# Mutating an antibody Fv against a DUF4142 domain-containing protein

The target was a DUF4142 domain-containing protein from Bacteroidota: MKKVSIVFLFFAGTTVFQACNDSSTTQDTATTSTDSTKMAPATTDTGMANNNMASTAPVSKESSEFVMKAASGGMMEVELGQMAQQKAKSQRVKDFASMLVTDHTNANNELKSLATANNVSVPTTMMTDHQKHVDMMKNKTGTDFDKAYISMMVADHKEDIEQYKKEANATSNDAFKGFAAKALPVLQKHMDSAQAIHNGKM

The starting Fv, numbered sequentially along each chain: VH: QVQLQQPGAELVKPGASVKLSCKASGYSMDHTLINWVKQRPGQGLEWIGNVYPPVDATNYNEKFKNKATLTVDTSSSTAYMQLSSLTSDDSAFYYCVREYKDVFDYWGQGTLVTVSA VL: EIVMTQAAPSVPVTPGESVSISCRSSKSLLTDYGDSLLNWFLQRPGQSPQLLIYRASKRFSGVPDRFSGSGSETAFTLRTSRVEAEDVGVYYCMQVVTTEYTFGSGTKLELK

Predicted structure:
Amino acid sequence: MKKVSIVFLFFAGTTVFQACNDSSTTQDTATTSTDSTKMAPATTDTGMANNNMASTAPVSKESSEFVMKAASGGMMEVELGQMAQQKAKSQRVKDFASMLVTDHTNANNELKSLATANNVSVPTTMMTDHQKHVDMMKNKTGTDFDKAYISMMVADHKEDIEQYKKEANATSNDAFKGFAAKALPVLQKHMDSAQAIHNGKM
Amino acid sequence: QVQLQQPGAELVKPGASVKLSCKASGYSMDHTLINWVKQRPGQGLEWIGNVYPPVDATNYNEKFKNKATLTVDTSSSTAYMQLSSLTSDDSAFYYCVREYKDVFDYWGQGTLVTVSA
Amino acid sequence: EIVMTQAAPSVPVTPGESVSISCRSSKSLLTDYGDSLLNWFLQRPGQSPQLLIYRASKRFSGVPDRFSGSGSETAFTLRTSRVEAEDVGVYYCMQVVTTEYTFGSGTKLELK
Repeated sequence: MKKVSIVFLFFAGTTVFQACNDSSTTQDTATTSTDSTKMAPATTDTGMANNNMASTAPVSKESSEFVMKAASGGMMEVELGQMAQQKAKSQRVKDFASMLVTDHTNANNELKSLATANNVSVPTTMMTDHQKHVDMMKNKTGTDFDKAYISMMVADHKEDIEQYKKEANATSNDAFKGFAAKALPVLQKHMDSAQAIHNGKM
Repeated sequence: QVQLQQPGAELVKPGASVKLSCKASGYSMDHTLINWVKQRPGQGLEWIGNVYPPVDATNYNEKFKNKATLTVDTSSSTAYMQLSSLTSDDSAFYYCVREYKDVFDYWGQGTLVTVSA
Repeated sequence: EIVMTQAAPSVPVTPGESVSISCRSSKSLLTDYGDSLLNWFLQRPGQSPQLLIYRASKRFSGVPDRFSGSGSETAFTLRTSRVEAEDVGVYYCMQVVTTEYTFGSGTKLELK
């Protein structure tokens, strides 16, 4: 029995949450996410006396988009892994799937805690494209399931590693940057394992 | 540089089958679907179905499930649609279209299928 | 099946005018992520369709900024300001929310 947790205490750095006075948010309405700004509580921080001058700036648009994609991808990985635990023919694939379910469940819980603490609302359903991928696996069985699952996990983790690297190197200094940086070795372990199964499956 | 290359035309006889190709280049098929769309001359667009190459899975418009068969050869990056039991109603442009994260972003030029005795 | 309705089959326009094209869906296209999964395409005479707008309001790369999309859930509008001759063609909306995708019937933009 193992609890992997969870370094969700980045919050130690944000003793005062004051909504940004918006002098820093300007009109970047081109790309998208108005929802994050509507969910952030307004603060009337005056930047005063508390010396907690660590920026409590709103979560950047880039980090908010990362959180949404990471949450959705994590849900897909847990659901696909649970499906593989039941349907995979190969025990090696089942063991891999079990590792993904454990590791991504832990990451999903950490991300949810960080999102809540930063007033980022994350849906409880996955994005439509992720749901389509899950649905397309439901009719695969036997060796065809194993091949499809591993192929999908190789492709998915390659994309995840790129997205997580981008967030880990973002110019914002917020909790999601740290989360992404810590997750990268785990994602690389998953990728290496999936690739090894892919290369050894004959 | 994403490109979907289709042959320009196919002339076929009623009752026969035809297999249309769509060669993809300039991207990896790992996270995309290939969709097929029918357009009769001077008319609107009808979605036929799609294929998801990483798992070779398909979805079909119910109207076309007994007419079209969608496949993909990932080693050649080529998607195929076979149309069977051709009639004059099948005379149309057929487009392949890339779908990436719910967006039909790149279209092939289309193949004009003419069914004529 | 989600029915996509473009009520106007054609819209005559003079170059330099602004024009709006409407599209309605029989069910909401809004996701829990705040996007409505609606694409807009332009098909110029003799060409294949090309993407203009995705997720109801986002311009695809290379599309002139005179094109904009708006709306959410079940009612959507494509607008083009200062119409140019190259904007002539048929405009289609399409939903990708369900596994069976559907197009609107098209709205032809034609010069007076």

All structures and binding effects described here were predicted by a model, and none is an experimental measurement.

## Step 1: heavy D30→F

Heavy D30, in CDR-H1, rested against A155 on a target helix. With phenylalanine there, predicted affinity fell sharply, and the starting design was kept. The ring still met target A155, but the pose shifted and light Y33 traded its contacts with target P123, T125 and M126 for hydrogen bonding to T128. The bulkier side chain may have levered the antibody off that target loop.

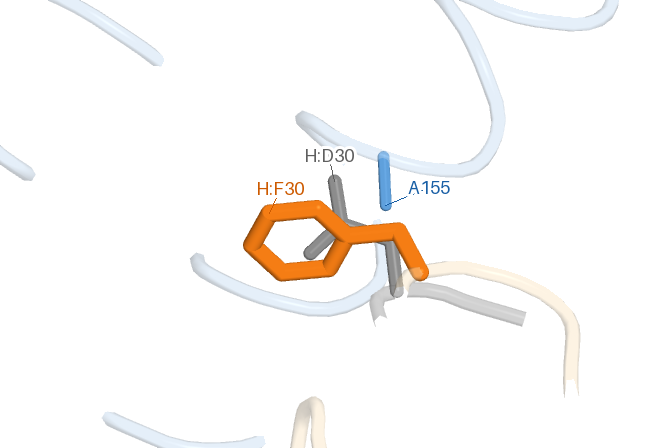
Heavy D30→F beside target A155, with the old side chain gray, the new one orange and the target blue. Only one of the repeated predictions is pictured each time, with dashes for its possible hydrogen bonds; the description keeps to bonds found in a majority of the models.

## Step 2: heavy V55→I + heavy A57→G + light T99→N

In CDR-H2, heavy V55 lay against target M137, A148 and M152, its backbone hydrogen-bonded to K140, while heavy A57 touched target M136. Light T99, in CDR-L3, had no lasting contact.

The combination outperformed the starting design in silico and was carried forward. Heavy I55 kept valine's contacts and added target M136, which heavy G57 now only grazed. Light N99 hydrogen-bonded to target D135. Fuller packing against the methionines and the new polar contact were both plausible contributors.

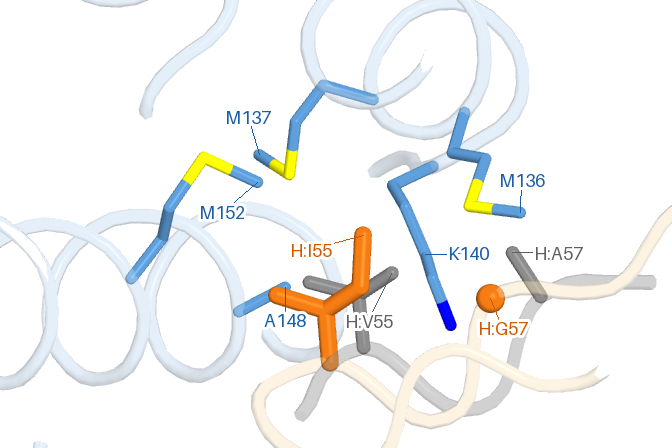
Heavy V55→I + heavy A57→G with target M136, M137, K140, A148 and M152.

## Step 3: heavy P54→L

Heavy P54, in CDR-H2, only brushed target S151 and A155. The leucine variant ranked higher and became the best design so far. Heavy L54 settled against target S151 and M152, and as the pose shifted, heavy D56 gained a backbone hydrogen bond to target K140 while heavy H31 lost its bond to target E159. Leucine's longer reach probably extended the hydrophobic patch around heavy I55.

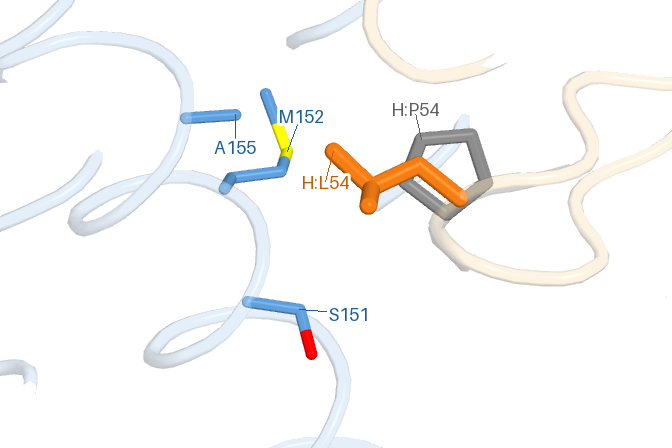
Heavy P54→L near target S151, M152 and A155, with the old binder overlaid on the new pose.

## Step 4: heavy N50→M + light D35→N + light R59→M

Heavy N50, in CDR-H2, skimmed target M136, while light D35 (CDR-L1) and light R59 (CDR-L2) had no stable contacts. Predicted affinity hardly moved, so the mutations were dropped. Heavy M50 sat against target M136, and both light positions stayed unengaged. More packing on this already covered methionine apparently added little.

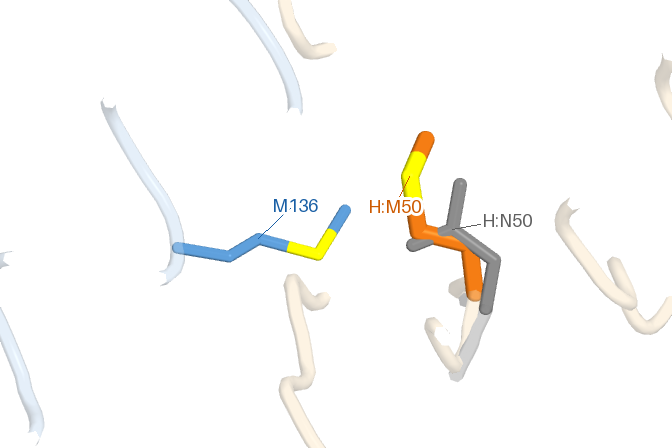
Heavy N50→M beside target M136.

## Step 5: light K58→V

Light K58, in CDR-L2, had no regular partner on the target. Valine ranked about level with it and was not adopted. It found no partner either, suggesting that this position lay outside the working interface.

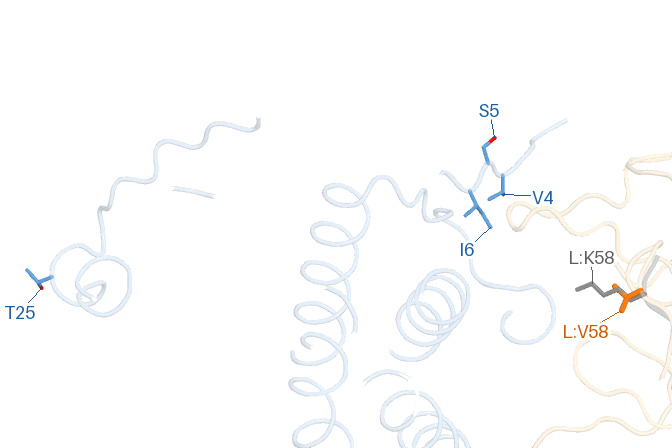
Light K58→V with target V4, S5, I6 and T25.

## Step 6: heavy D56→N

Heavy D56 hydrogen-bonded through its backbone to target K140. The swap to asparagine was computed to be roughly neutral, and aspartate stayed. Heavy N56 only grazed target K140, but heavy I55 now leaned on that lysine, perhaps offsetting the lost bond.

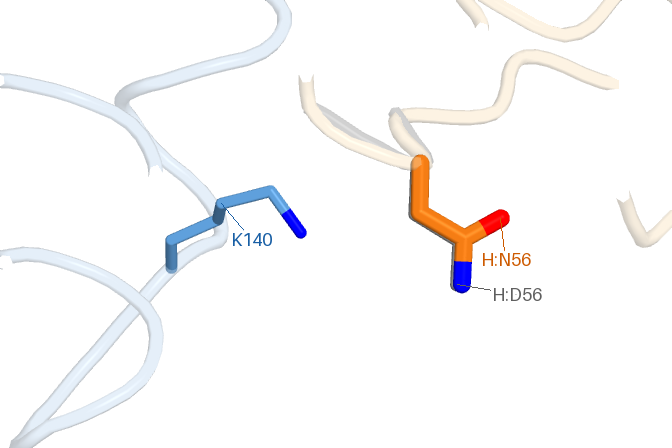
Heavy D56→N next to target K140.

## Step 7: heavy N59→D + light F60→Y + light V96→A

Heavy N59 (CDR-H2) lightly touched target M136, light F60 (CDR-L2) made no steady contact, and light V96 (CDR-L3) hydrogen-bonded through its backbone to target K132. The variant ranked neither better nor worse and was set aside. Although it bound in a different modelled pose, each position kept its role. A backbone bond needs no particular side chain, which may explain the tolerance for alanine.

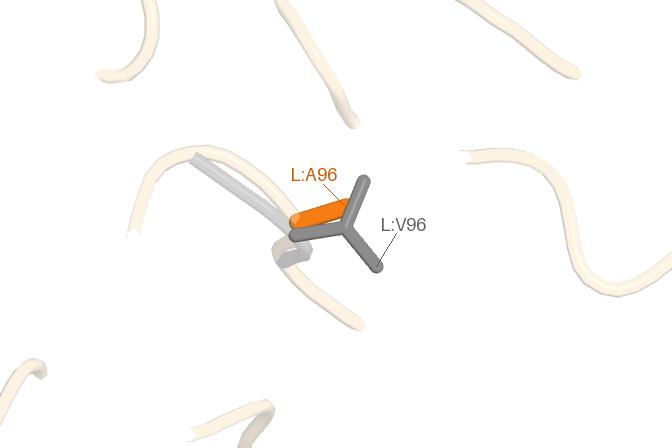
Light V96→A, with the old binder overlaid on the new pose and no target residue near enough to draw.

## Step 8: heavy D56→P + heavy D102→M + light F60→Y

Heavy D102, in CDR-H3, formed a salt bridge with target K132 and lay against T128 and the like-charged D129. Heavy D56 had its backbone bond to target K140, and light F60 was unengaged.

This set underperformed the best design so far in silico and was discarded. Heavy P56 kept the backbone bond, and light Y60 remained free. Heavy M102 touched the same target residues as aspartate but could not form a salt bridge, and heavy E99 lost its bridge to target K132 too. Leaving that lysine without acidic partners probably outweighed any relief from repulsion by target D129.

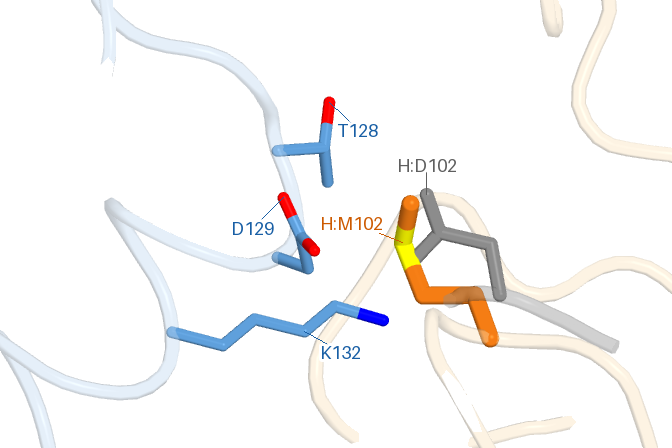
Heavy D102→M with target T128, D129 and K132.

## Step 9: heavy E99→Q + heavy D102→S + light V96→I

Heavy E99 and D102, both in CDR-H3, paired with the charge of target K132, which also bonded to the backbone of light V96. The variant ranked far worse and was not kept. Light I96 preserved the backbone bond, but heavy Q99 and S102 lost steady contact with the target, and CDR-H1 contacts with target A155 and E159 slipped. Neutral polar groups seemed poor substitutes for the acids.

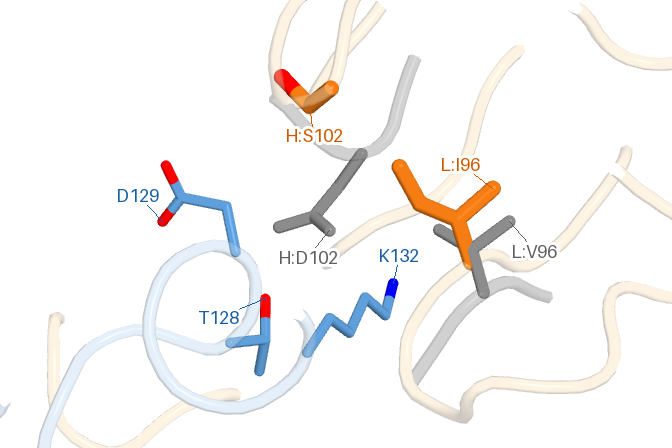
Heavy D102→S + light V96→I with target T128, D129 and K132.

## Step 10: heavy G57→A

Heavy G57 made only glancing contact with target M136 and K140. Restoring the original alanine left predicted affinity essentially unchanged, so glycine remained. The methyl group met target M136 again, and heavy D102 gained a hydrogen bond to the backbone of target D129. The tie suggested that the gain in step 2 came mainly from heavy I55, light N99 or both.

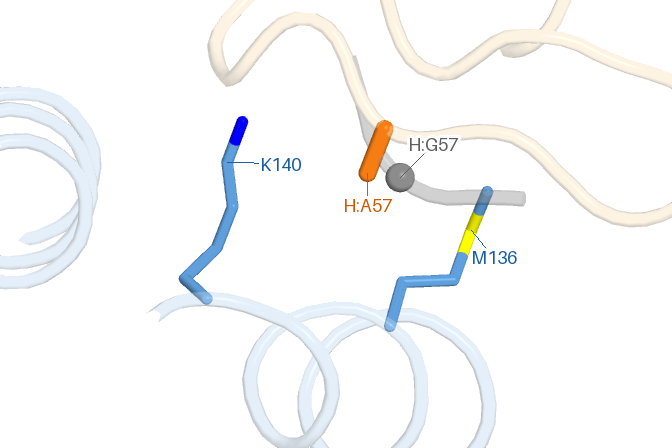
Heavy G57→A near target M136 and K140.

## Step 11: light Y101→D

Light Y101, in CDR-L3, both lay against and hydrogen-bonded to target K132. Aspartate ranked about the same and was not retained. It scarcely reached the lysine, but light N99 moved against that residue and heavy D102 bonded to the backbone of target D129. These neighbors may have compensated for the missing ring.

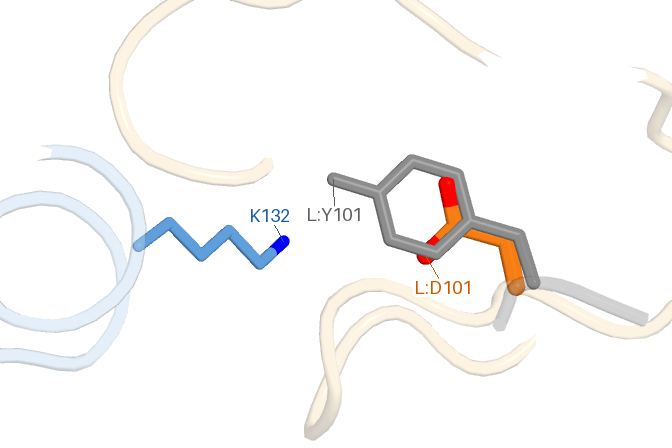
Light Y101→D beside target K132.

## Step 12: heavy N50→W + heavy I55→L + light R55→H

Heavy N50 skimmed target M136, heavy I55 nestled among target M136, M137, A148 and M152, and light R55 (CDR-L2) had no stable contact. Together the mutations were computed to be strongly unfavorable and were dropped.

Heavy W50 pressed against target K132 and M136, heavy L55 exchanged target M137 for H133, and light H55 stayed free. Despite new hydrogen bonds elsewhere, heavy D56 lost its bond to target K140, and CDR-L1 loosened from target P123 and T125. Tryptophan's bulk may have displaced the antibody, though its effect was not isolated.

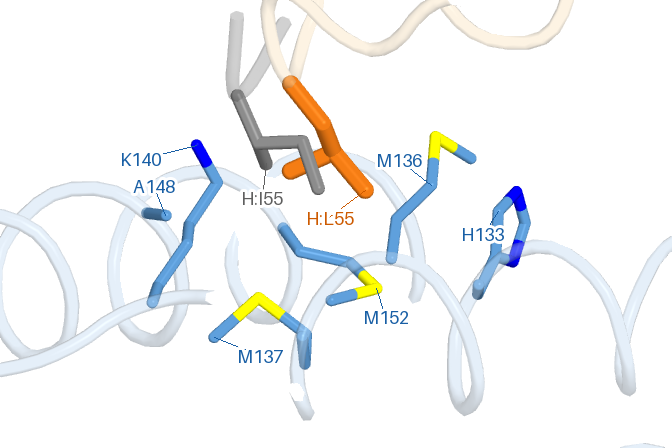
Heavy I55→L among target H133, M136, M137, K140, A148 and M152.

## Step 13: heavy H31→N + heavy Y52→L + light K58→N

Heavy H31 (CDR-H1) contacted target A155 and E159, heavy Y52 (CDR-H2) covered target H133, M136 and M152, and light K58 was unengaged. Predicted affinity fell, and the best design so far stood. Heavy N31 only brushed target H133 and E159, heavy L52 no longer reached target M152, and light N58 touched nothing steadily. The smaller side chains probably covered the helices less well than the rings had.

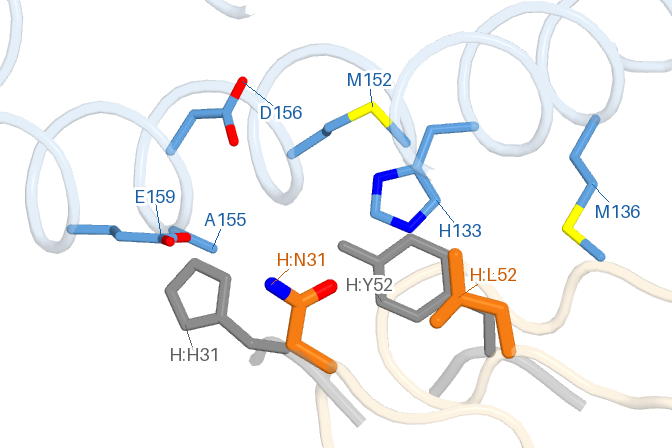
Heavy Y52→L + heavy H31→N with target H133, M136, M152, A155, D156 and E159.

## Step 14: heavy E99→W + heavy D102→L + light R59→M

Heavy E99 and D102 supplied the salt bridges to target K132, whereas light R59 had no partner. The variant underperformed badly in silico and was abandoned. No reliable pose emerged, so its contacts could not be read. Steps 8 and 9 pointed to the loss of the acids as a likely cause.

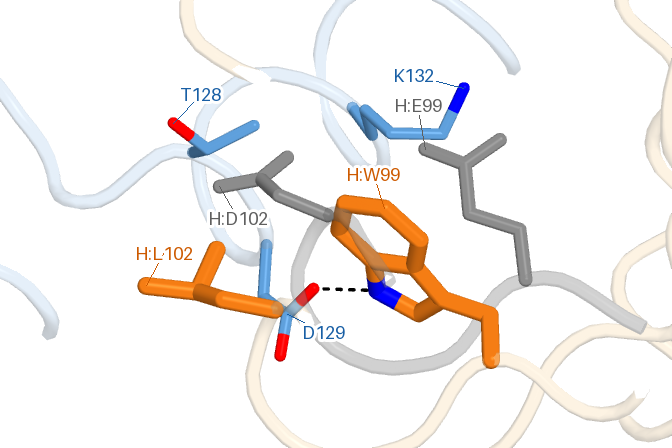
Heavy D102→L + heavy E99→W with target T128, D129 and K132.

## Step 15: light T31→D + light D32→Y + light Y101→F

In CDR-L1, light T31 grazed target T128, while light D32 touched target P123 and hydrogen-bonded to T125. Light Y101 had its hydrogen bond to target K132.

This combination ranked much lower and was not kept. Light D31 only skimmed target M127 and T128, light Y32 lay against target T125 without the bond or the P123 contact, and light F101 touched target K132 without bonding. Since step 11 had tolerated losing the light Y101 bond, the CDR-L1 mutations were the likelier cause.

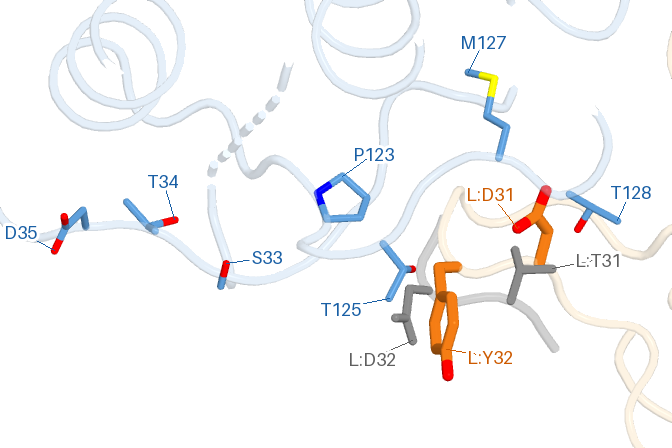
Light D32→Y + light T31→D with target residues including P123, T125, M127 and T128.

## What the predictions favor against this target

The best design overall came from step 3 and carried heavy P54→L + heavy V55→I + heavy A57→G + light T99→N. It ranked far higher than the start, with a confidently predicted interface.

Its sequence was: VH: QVQLQQPGAELVKPGASVKLSCKASGYSMDHTLINWVKQRPGQGLEWIGNVYPLIDGTNYNEKFKNKATLTVDTSSSTAYMQLSSLTSDDSAFYYCVREYKDVFDYWGQGTLVTVSA VL: EIVMTQAAPSVPVTPGESVSISCRSSKSLLTDYGDSLLNWFLQRPGQSPQLLIYRASKRFSGVPDRFSGSGSETAFTLRTSRVEAEDVGVYYCMQVVTNEYTFGSGTKLELK

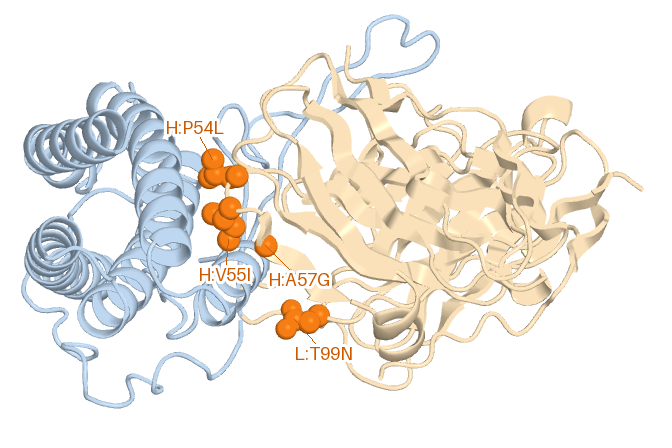
The final complex, with the target pale blue, the binder pale orange and the side chains that differ from the start as orange spheres.

The predictions favor aliphatic side chains at heavy 54 and 55, leucine and isoleucine here, against the target surface formed by M136, M137, A148, S151 and M152. They also favor acids at heavy 99 and 102 to pair with target K132, although these were only ever mutated in combinations.

With similar caution, they support rings at heavy 31 and 52, asparagine at light 99 for target D135, and light D32 for target T125. Light Y33 against the target's P123–M127 loop and heavy K101 paired with target E159 belonged to the final interface but were never varied. Heavy 57 and light 58 appeared permissive.

The changes to avoid are a bulky ring at heavy 30, possibly tryptophan at heavy 50 or tyrosine at light 32, and above all removal of the CDR-H3 acids beside target K132.